The starting design is an antibody Fv directed at a DUF2922 domain-containing protein from Staphylococcaceae.

Target sequence: MNKKLVVVFNTDADRRFTLNISNPADDLTEETLLQEAGRLIATNALAPTQGKPVSVYSAKIVEQNVTELI

Starting design: VH: EVQLVESGGGLVQPGGSLRLSCVASGLTFRLYYISWVRQAPGKGLEWVSAIYNVTDITYYSDSVKGRFTISRDSSMNTLYLQMDSLRVEDTAVYFCARRGIKIELYGKHHDEPNFYWGQGTLVTVSS VL: QSVVTQPPSVSAAPGQKVTISCSGGSFNNKYRDVSWYQQLPGTAPKLLIYDNSERPSGIPDRFSGSKSGTSATLDITGLQTGDEADYYCGTFGASKGHIVFGGGTKLTVL

Modelled complex:
């Protein structure tokens, strides 16, 4: 079973940008999540086409179950 | 228990200054939007200023830009609003408010977009 | 411009349903979510609805919200005398640090 961190940013173009991170750390906290997201906002390191990230809209960890049919 | 407590309001003459404080308990200001919202007597709600504590980027309404400065204590859960060059139209109850965001990690809700308000502090600007 | 408009007052009898409207040009943007706040007499505002239709913990389901086009509504069913208050809608700007409030609607329960 794989887990991913899904972070959604608000952008300066009135849009949203979704970042997916595979296999996040088991000890991830709200504080460390928001500190890293703040770094990404401050640097615009992601440079998404949806616009410059300005804040976090949401974050969650989801479980991925992949079933191969062939 | 979550509480936001504003202080520092009072009577001041036009052109004067005041510094408002907002202290949080049971709720951190770090890494969130914290806002000042005011309400003139008998009037509606008016947004004044905000800080995004993740990046320390500040925002001001046009009505206060250049006169008010939002800031925070680097070591404490305290928000400030420095109000300079006060005008009669700045007379209002000033509320501190903290907006949450939707955070769910490992099946636990760490935050939701609740909007916690203090009870307000009155600023009166008159001769 | 970017004005958010509400009727100044509405009234209804106890046990009835009331709808409070809110309109704004920016509501056409699907990422400009509407929130609703209740302000009881002599108190601070309280969040009732966020993200157009979501209720924070502790808000009963007789309060509901929706947004469509440039319009948003707050519905209150089973009206109680304790619901008599001012109701504000608001939306956040792109950065989400800036809030635009409507002018408020006074609800009278008769």
């Amino acid at each position: 079973m794989n887990k991913k961190l899904v972070v959604v940013f608000n952008t300066d173009a009135d849009r949203r940008f979704t970042l997916n991170i595979s296999n996040p750390a088991d000890d991830l906290t709200e504080e460390t999540l928001l500190q890293e997201a703040g770094r990404l906002i401050a640097t615009n390191a992601l440079a998404p086409t949806q616009g410059k990230p300005v804040s976090v809209y949401s974050a969650k960890i989801v479980e991925q179950n992949v079933t191969e049919l062939i | 228990e979550v509480q936001l407590v504003e202080s520092g309001g009072g009577l001041v003459q036009p052109g004067g200054s005041l510094r408002l404080s907002c202290v949080a308990s049971g709720l951190t200001f770090r890494l969130y939007y914290i806002s000042w919202v005011r309400q003139a007597p008998g009037k509606g709600l008016e947004w004044v200023s905000a800080i995004y504590n993740v990046t320390d980027i500040t925002y001001y309404s046009d009505s206060v830009k250049g006169r008010f400065t939002i800031s925070r204590d680097s070591s404490m859960n305290t928000l400030y609003l420095q109000m300079d060059s006060l005008r009669v139209e700045d007379t209002a109850v000033y509320f501190c408010a903290r907006r949450g965001i939707k955070i769910e990690l490992y099946g636990k809700h760490h935050d939701e977009p609740n909007f916690y308000w203090g009870q307000g502090t009155l600023v009166t600007v008159s001769s | 411009q970017s004005v958010v408009t509400q009727p100044p007052s509405v009234s209804a009898a106890p046990g009835q349903k009331v709808t409070i409207s809110c309109s704004g040009g920016s509501f056409n943007n699907k990422y400009r979510d509407v929130s609703w706040y209740q302000q009881l007499p002599g108190t601070a505002p309280k969040l009732l609805i966020y993200d157009n239709s979501e209720r924070p913990s502790g808000i009963p389901d007789r309060f509901s919200g929706s947004k469509s086009g440039t319009s948003a509504t707050l519905d209150i069913t089973g009206l109680q005398t304790g619901d008599e208050a001012d109701y504000y809608c608001g939306t956040f700007g792109a950065s989400k640090g800036h809030i635009v409030f409507g002018g408020g609607t006074k609800l009278t329960v008769l």

Binder residues are marked HC (heavy chain) or LC (light chain) and numbered sequentially along each chain; unmarked residues are the target's. HC CDR-H1 and CDR-H2 rest against the helix bearing E30, E31 and L34, while CDR-H3 pairs backbone to backbone with the strand at A59 and I61. The LC meets another strand at D14, R15 and R16. Every structure and outcome here is a computed prediction, untested by experiment.

## Mutant 1: HC T55V, LC D33Y

HC T55 lies against G38 and I41, and LC D33 forms a salt bridge with R16. With these swaps, predicted binding goes down, so the starting design remains the current lead. HC V55 touches G38 and A42, while LC Y33 hydrogen-bonds to R16. Trading a charge pair for a neutral contact may contribute.

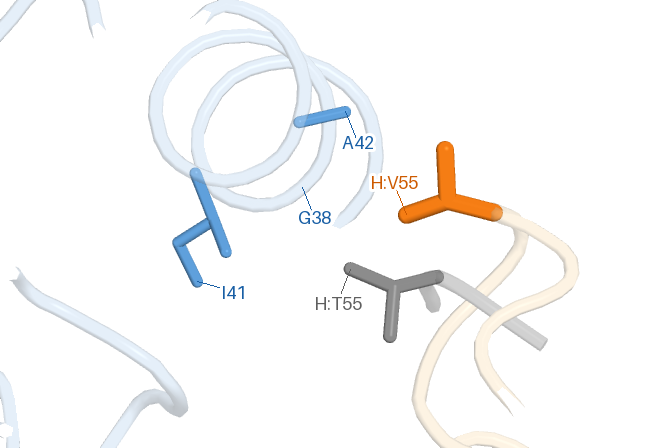
HC T55V near G38, I41 and A42, with the old side chain gray, the new one orange and target residues blue. Dashes in these pictures mark polar contacts in a single prediction; a bond that most other predictions lack is treated as absent in the text.

## Mutant 2: HC L31Y, LC Y31D

HC L31 sits on E31, L34 and Q35; LC Y31 lies along D14, R15 and R16. These swaps yield a tighter predicted binder, which becomes the current lead. HC Y31 covers the same helical patch, and LC D31 adds a salt bridge with R15 and a further hydrogen bond to the R16 backbone. An acid plausibly suits these two arginines, though either swap could supply the gain.

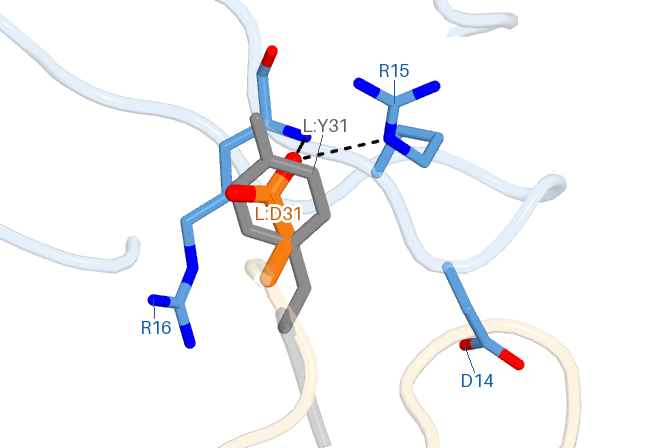
LC Y31D beside D14, R15 and R16.

## Mutant 3: HC I101M, LC G93Y

HC I101 only grazes L34 and V56 through S58, and LC G93 grazes D14. With both swaps included, the binder is expected to track the current lead closely, and neither is kept. HC M101 settles against L34 and V56, while LC Y93 remains peripheral. The extra packing brings no evident benefit.

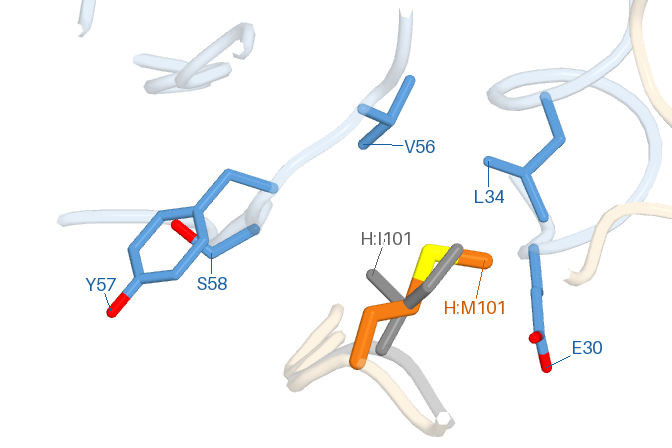
HC I101M among E30, L34, V56, Y57 and S58.

## Mutant 4: HC Y31R/K102Q, LC D31G

HC Y31 covers its helical patch, HC K102 bonds to A59 through its backbone, and LC D31 engages R15 and R16. Modelled binding falls. HC R31 gains a salt bridge with E31 but no longer packs against Q35, and HC Q102 preserves the backbone bond. LC G31 keeps only backbone bonds, so losing the acid is a likely cost.

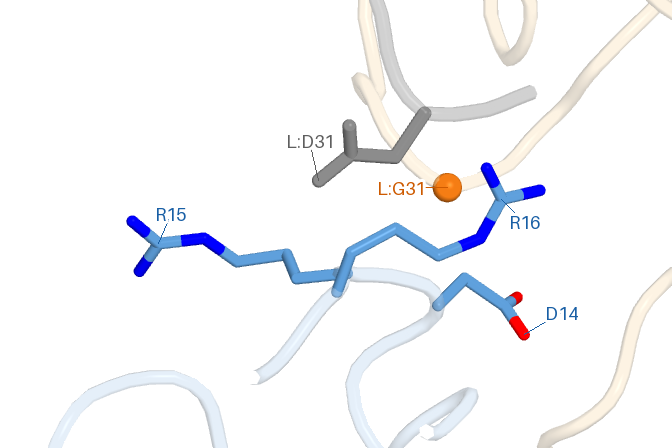
LC D31G beside D14, R15 and R16.

## Mutant 5: HC Y52L/R99I/K102F

HC Y52 touches S55 and hydrogen-bonds to the V56 backbone, HC R99 has no consistent partner, and HC K102 pairs with A59. The swaps yield a far looser predicted binder. The mutant cannot be placed reliably on the target, so there are no contacts to explain the loss or single out a swap.

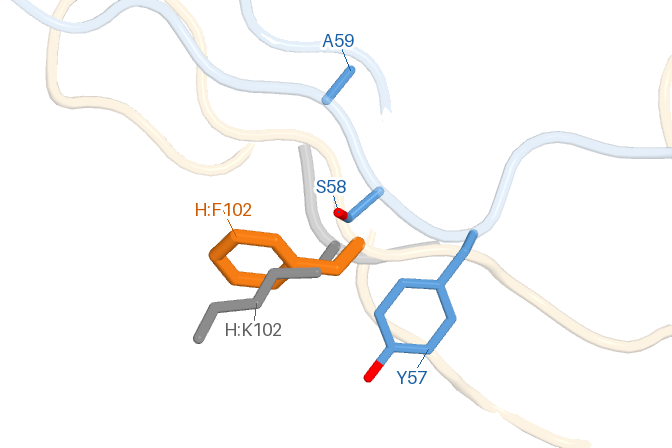
HC K102F with Y57, S58 and A59.

## Mutant 6: HC Y106N, LC D33Y

HC Y106 hydrogen-bonds to the A25 backbone and rests on D26 and I61. LC D33 now bonds to Y57 as well as R16. This mutant is expected to underperform the current lead by a wide margin. HC N106 loses steady contact, HC L105 leaves L28, and LC Y33 merely leans on Y57. Asparagine is probably too short to replace the ring, and the lost salt bridge may compound the damage.

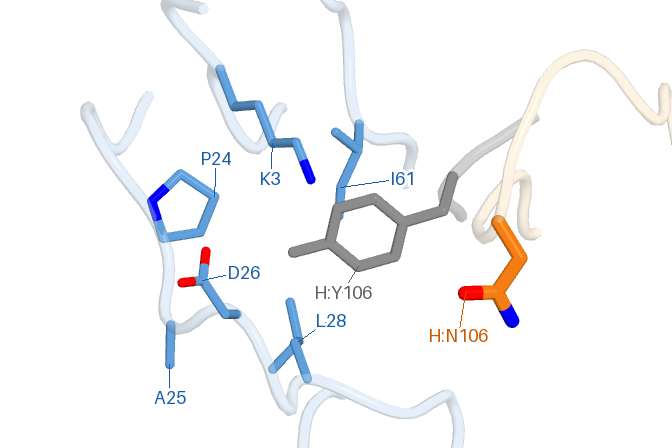
HC Y106N near A25, D26, L28 and I61.

## Mutant 7: HC Y33A, LC F92Y/S95G

HC Y33 hydrogen-bonds to S55, LC F92 brushes N10, and LC S95 touches D12 and bonds to D14. Predicted binding drops. HC A33 and LC Y92 make no steady contact, and LC G95 has only a backbone bond to T11. Removing the hydroxyls that reached S55 and D14 may account for the decline.

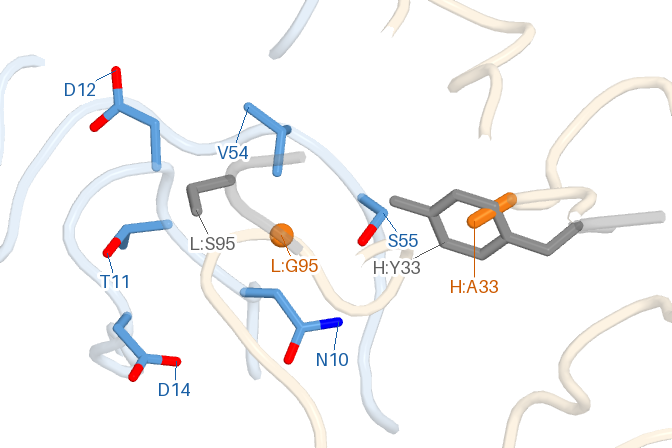
LC S95G and HC Y33A with N10, T11, D12, D14 and S55.

## Mutant 8: HC I101Y, LC D33G/S95N

HC I101 lightly contacts the patch around L34 and V56, LC D33 bonds to R16 and Y57, and LC S95 holds D12 and D14. The result is a looser binder in the prediction. HC Y101 packs against L34 and V56, but both new LC residues disengage. As with methionine, added bulk at HC 101 shows no benefit, and the lost polar contacts probably dominate.

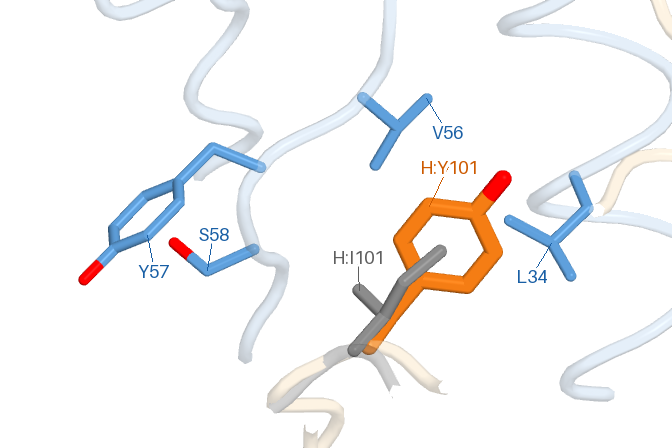
HC I101Y among L34, V56, Y57 and S58.

## Mutant 9: HC V54I/I103V/Y106N

HC V54 touches G38, HC I103 spans E30 and L34, and HC Y106 reaches A25, D26 and I61. With these swaps, the binder is expected to trail the current lead. HC I54 keeps G38, but HC V103 loses L34 and HC N106 only skims the surface. HC L105 again leaves L28, suggesting that the tyrosine helps seat this stretch of CDR-H3.

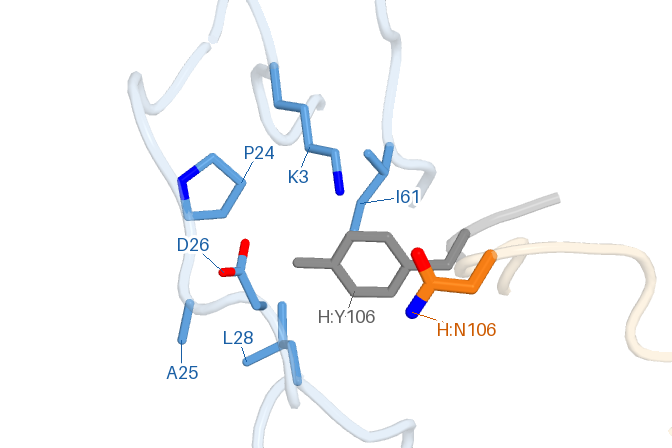
HC Y106N near K3, A25, D26, L28 and I61.

## Mutant 10: HC Y32S/Y52F

HC Y32 hydrogen-bonds to E30, and HC Y52 to the V56 backbone. Computed binding goes down. HC S32 falls out of contact, HC F52 touches S55 without a hydrogen bond, and HC Y33 also lets go of S55. The likely reason is that polar links disappear with nothing to replace them.

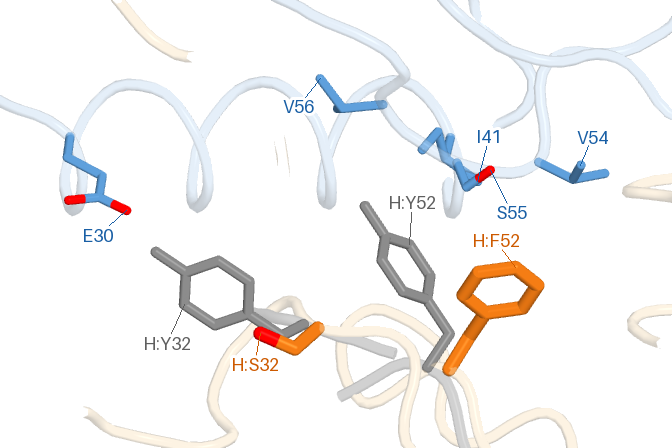
HC Y52F and Y32S with E30, S55 and V56.

## Mutant 11: HC I103H, LC A94E

HC I103 lies across E30 and L34; LC A94 touches N10 and bonds to D14 through its backbone. These swaps yield a weaker predicted binder. HC H103 hydrogen-bonds to E30, and LC E94 to N10 and S55, but HC 103 loses L34 and HC Y33 loses S55. New hydrogen bonds apparently do not repay the contacts displaced.

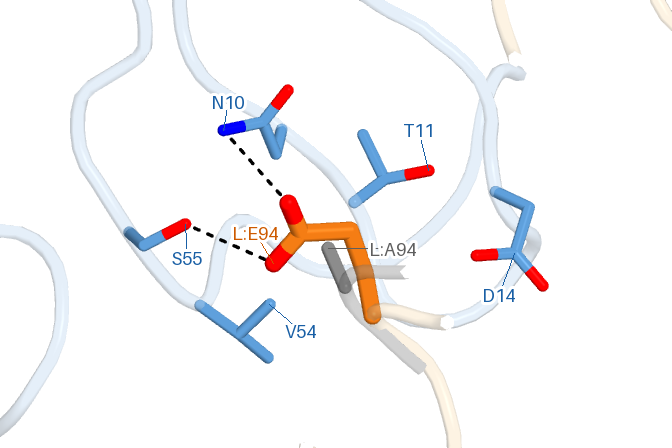
LC A94E near N10, D14 and S55.

## Mutant 12: HC Y32R/Y52N, LC R32I

HC Y32 bonds to E30, HC Y52 contacts S55 and V56, and LC R32 forms a salt bridge with D14. The mutant is expected to outbind the current lead and takes its place, carrying all three swaps forward. HC R32 forms a salt bridge with E30, HC N52 bonds to the V54 backbone, and LC I32 packs against D14. HC R30 and HC Y31 also bond to E31. Better pairing with the acidic helix is a plausible cause, although no swap is isolated.

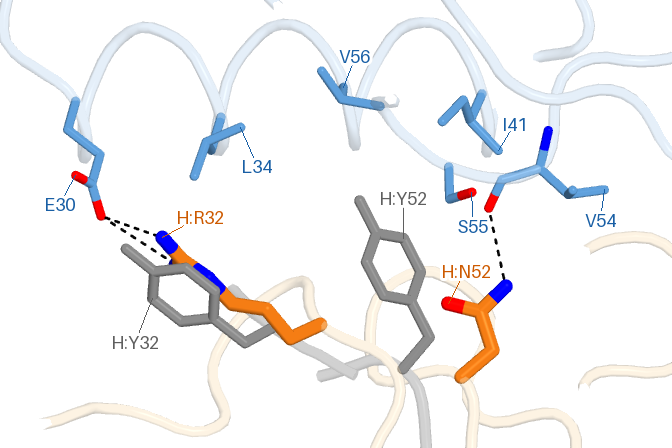
HC Y52N and Y32R with E30, L34, V54, S55 and V56.

## Mutant 13: HC Y31N, LC D33N

HC Y31 bonds to E31 and covers L34 and Q35, while LC D33 pairs with R16. Predicted binding stays put, and the current lead stands. HC N31 touches only L34, and LC N33 bonds to Y57. New packing around Y57 and L33 may compensate; evidently neither this tyrosine nor the R16 salt bridge is indispensable in the model.

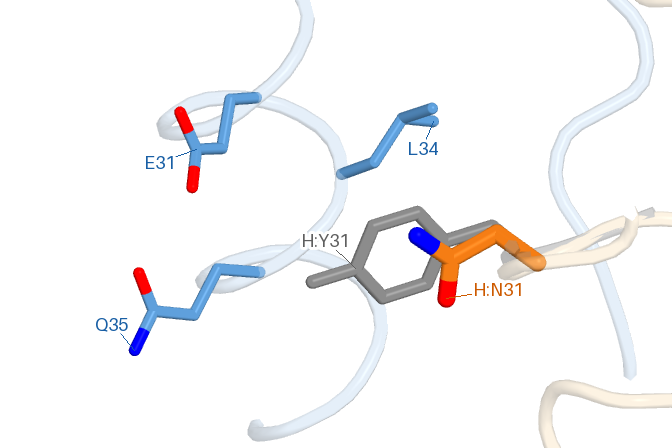
HC Y31N beside E31, L34 and Q35.

## Mutant 14: HC I103K, LC D31Y

HC I103 now touches only E30. LC D31 lies against R15 and R16, bonding to the R16 backbone. The swaps yield a looser modelled binder. HC K103 gains a salt bridge with E30, but HC E112 sits near that same acid and HC R30 loses E31. LC Y31 gives up a hydrogen bond to R16. The reversal is consistent with a preference for aspartate at LC 31, though the lysine may share responsibility.

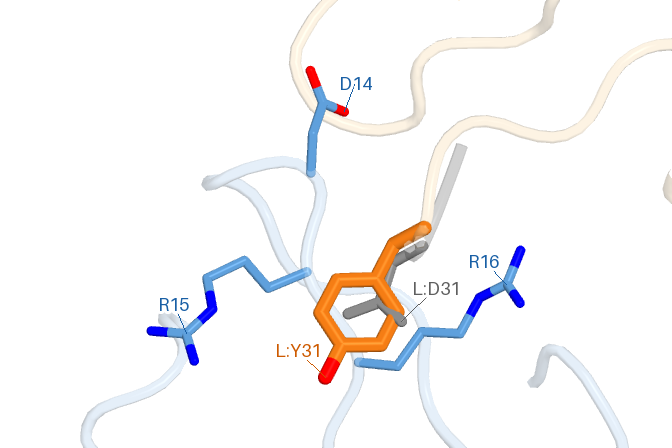
LC D31Y beside D14, R15 and R16.

## Mutant 15: HC Y31Q/R32W

HC Y31 contacts E31, L34 and Q35, and HC R32 pairs with E30. With these swaps, the binder is expected to fall far behind the current lead. HC Q31 keeps only L34, HC W32 just brushes V56, and contacts with S55 are lost. Since asparagine at HC 31 was tolerated with similarly reduced contact, replacing the arginine is the likelier cause.

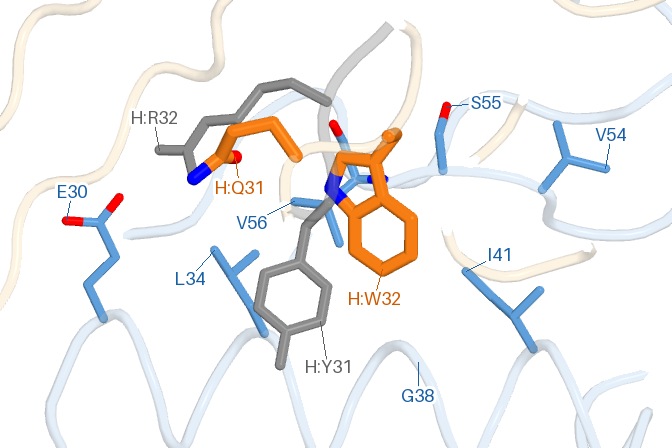
HC Y31Q and R32W with E30, L34, S55 and V56.

## What the target favors

The best design is mutant 12, which combines HC L31Y/Y32R/Y52N with LC Y31D/R32I. It is predicted to bind far better than the starting design, with a confidently modelled interface.

Final design: VH: EVQLVESGGGLVQPGGSLRLSCVASGLTFRYRYISWVRQAPGKGLEWVSAINNVTDITYYSDSVKGRFTISRDSSMNTLYLQMDSLRVEDTAVYFCARRGIKIELYGKHHDEPNFYWGQGTLVTVSS VL: QSVVTQPPSVSAAPGQKVTISCSGGSFNNKDIDVSWYQQLPGTAPKLLIYDNSERPSGIPDRFSGSKSGTSATLDITGLQTGDEADYYCGTFGASKGHIVFGGGTKLTVL

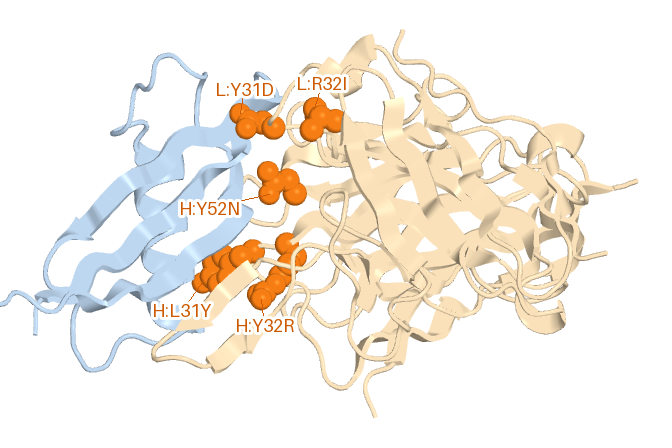
The final complex, with the target pale blue, the binder pale orange and side chains that differ from the start as orange spheres.

The predictions favor matching charge on both sides of the site: arginines at HC 30 and HC 32 for the acidic helix, and aspartate at LC 31 beside R15 and R16. LC 33 suits aspartate or possibly asparagine. Tyrosine at HC 31 covers the helix, while hydrogen-bonding side chains fit HC 33, HC 52 and LC 95, as tyrosine, asparagine and serine respectively. CDR-H3 holds the strand from Y57 to I61 through its backbone, supported by isoleucine at HC 103 and tyrosine at HC 106.

Because swaps were made in groups, these preferences remain inferences. The predictions argue against shrinking HC Y106, removing the E30 partner at HC 32, placing a purely hydrophobic residue at HC 52, or putting tyrosine or glycine at LC 31 or LC 33. They also give no reason to add bulk at HC 101, or to seek a new polar bond at the expense of established contacts.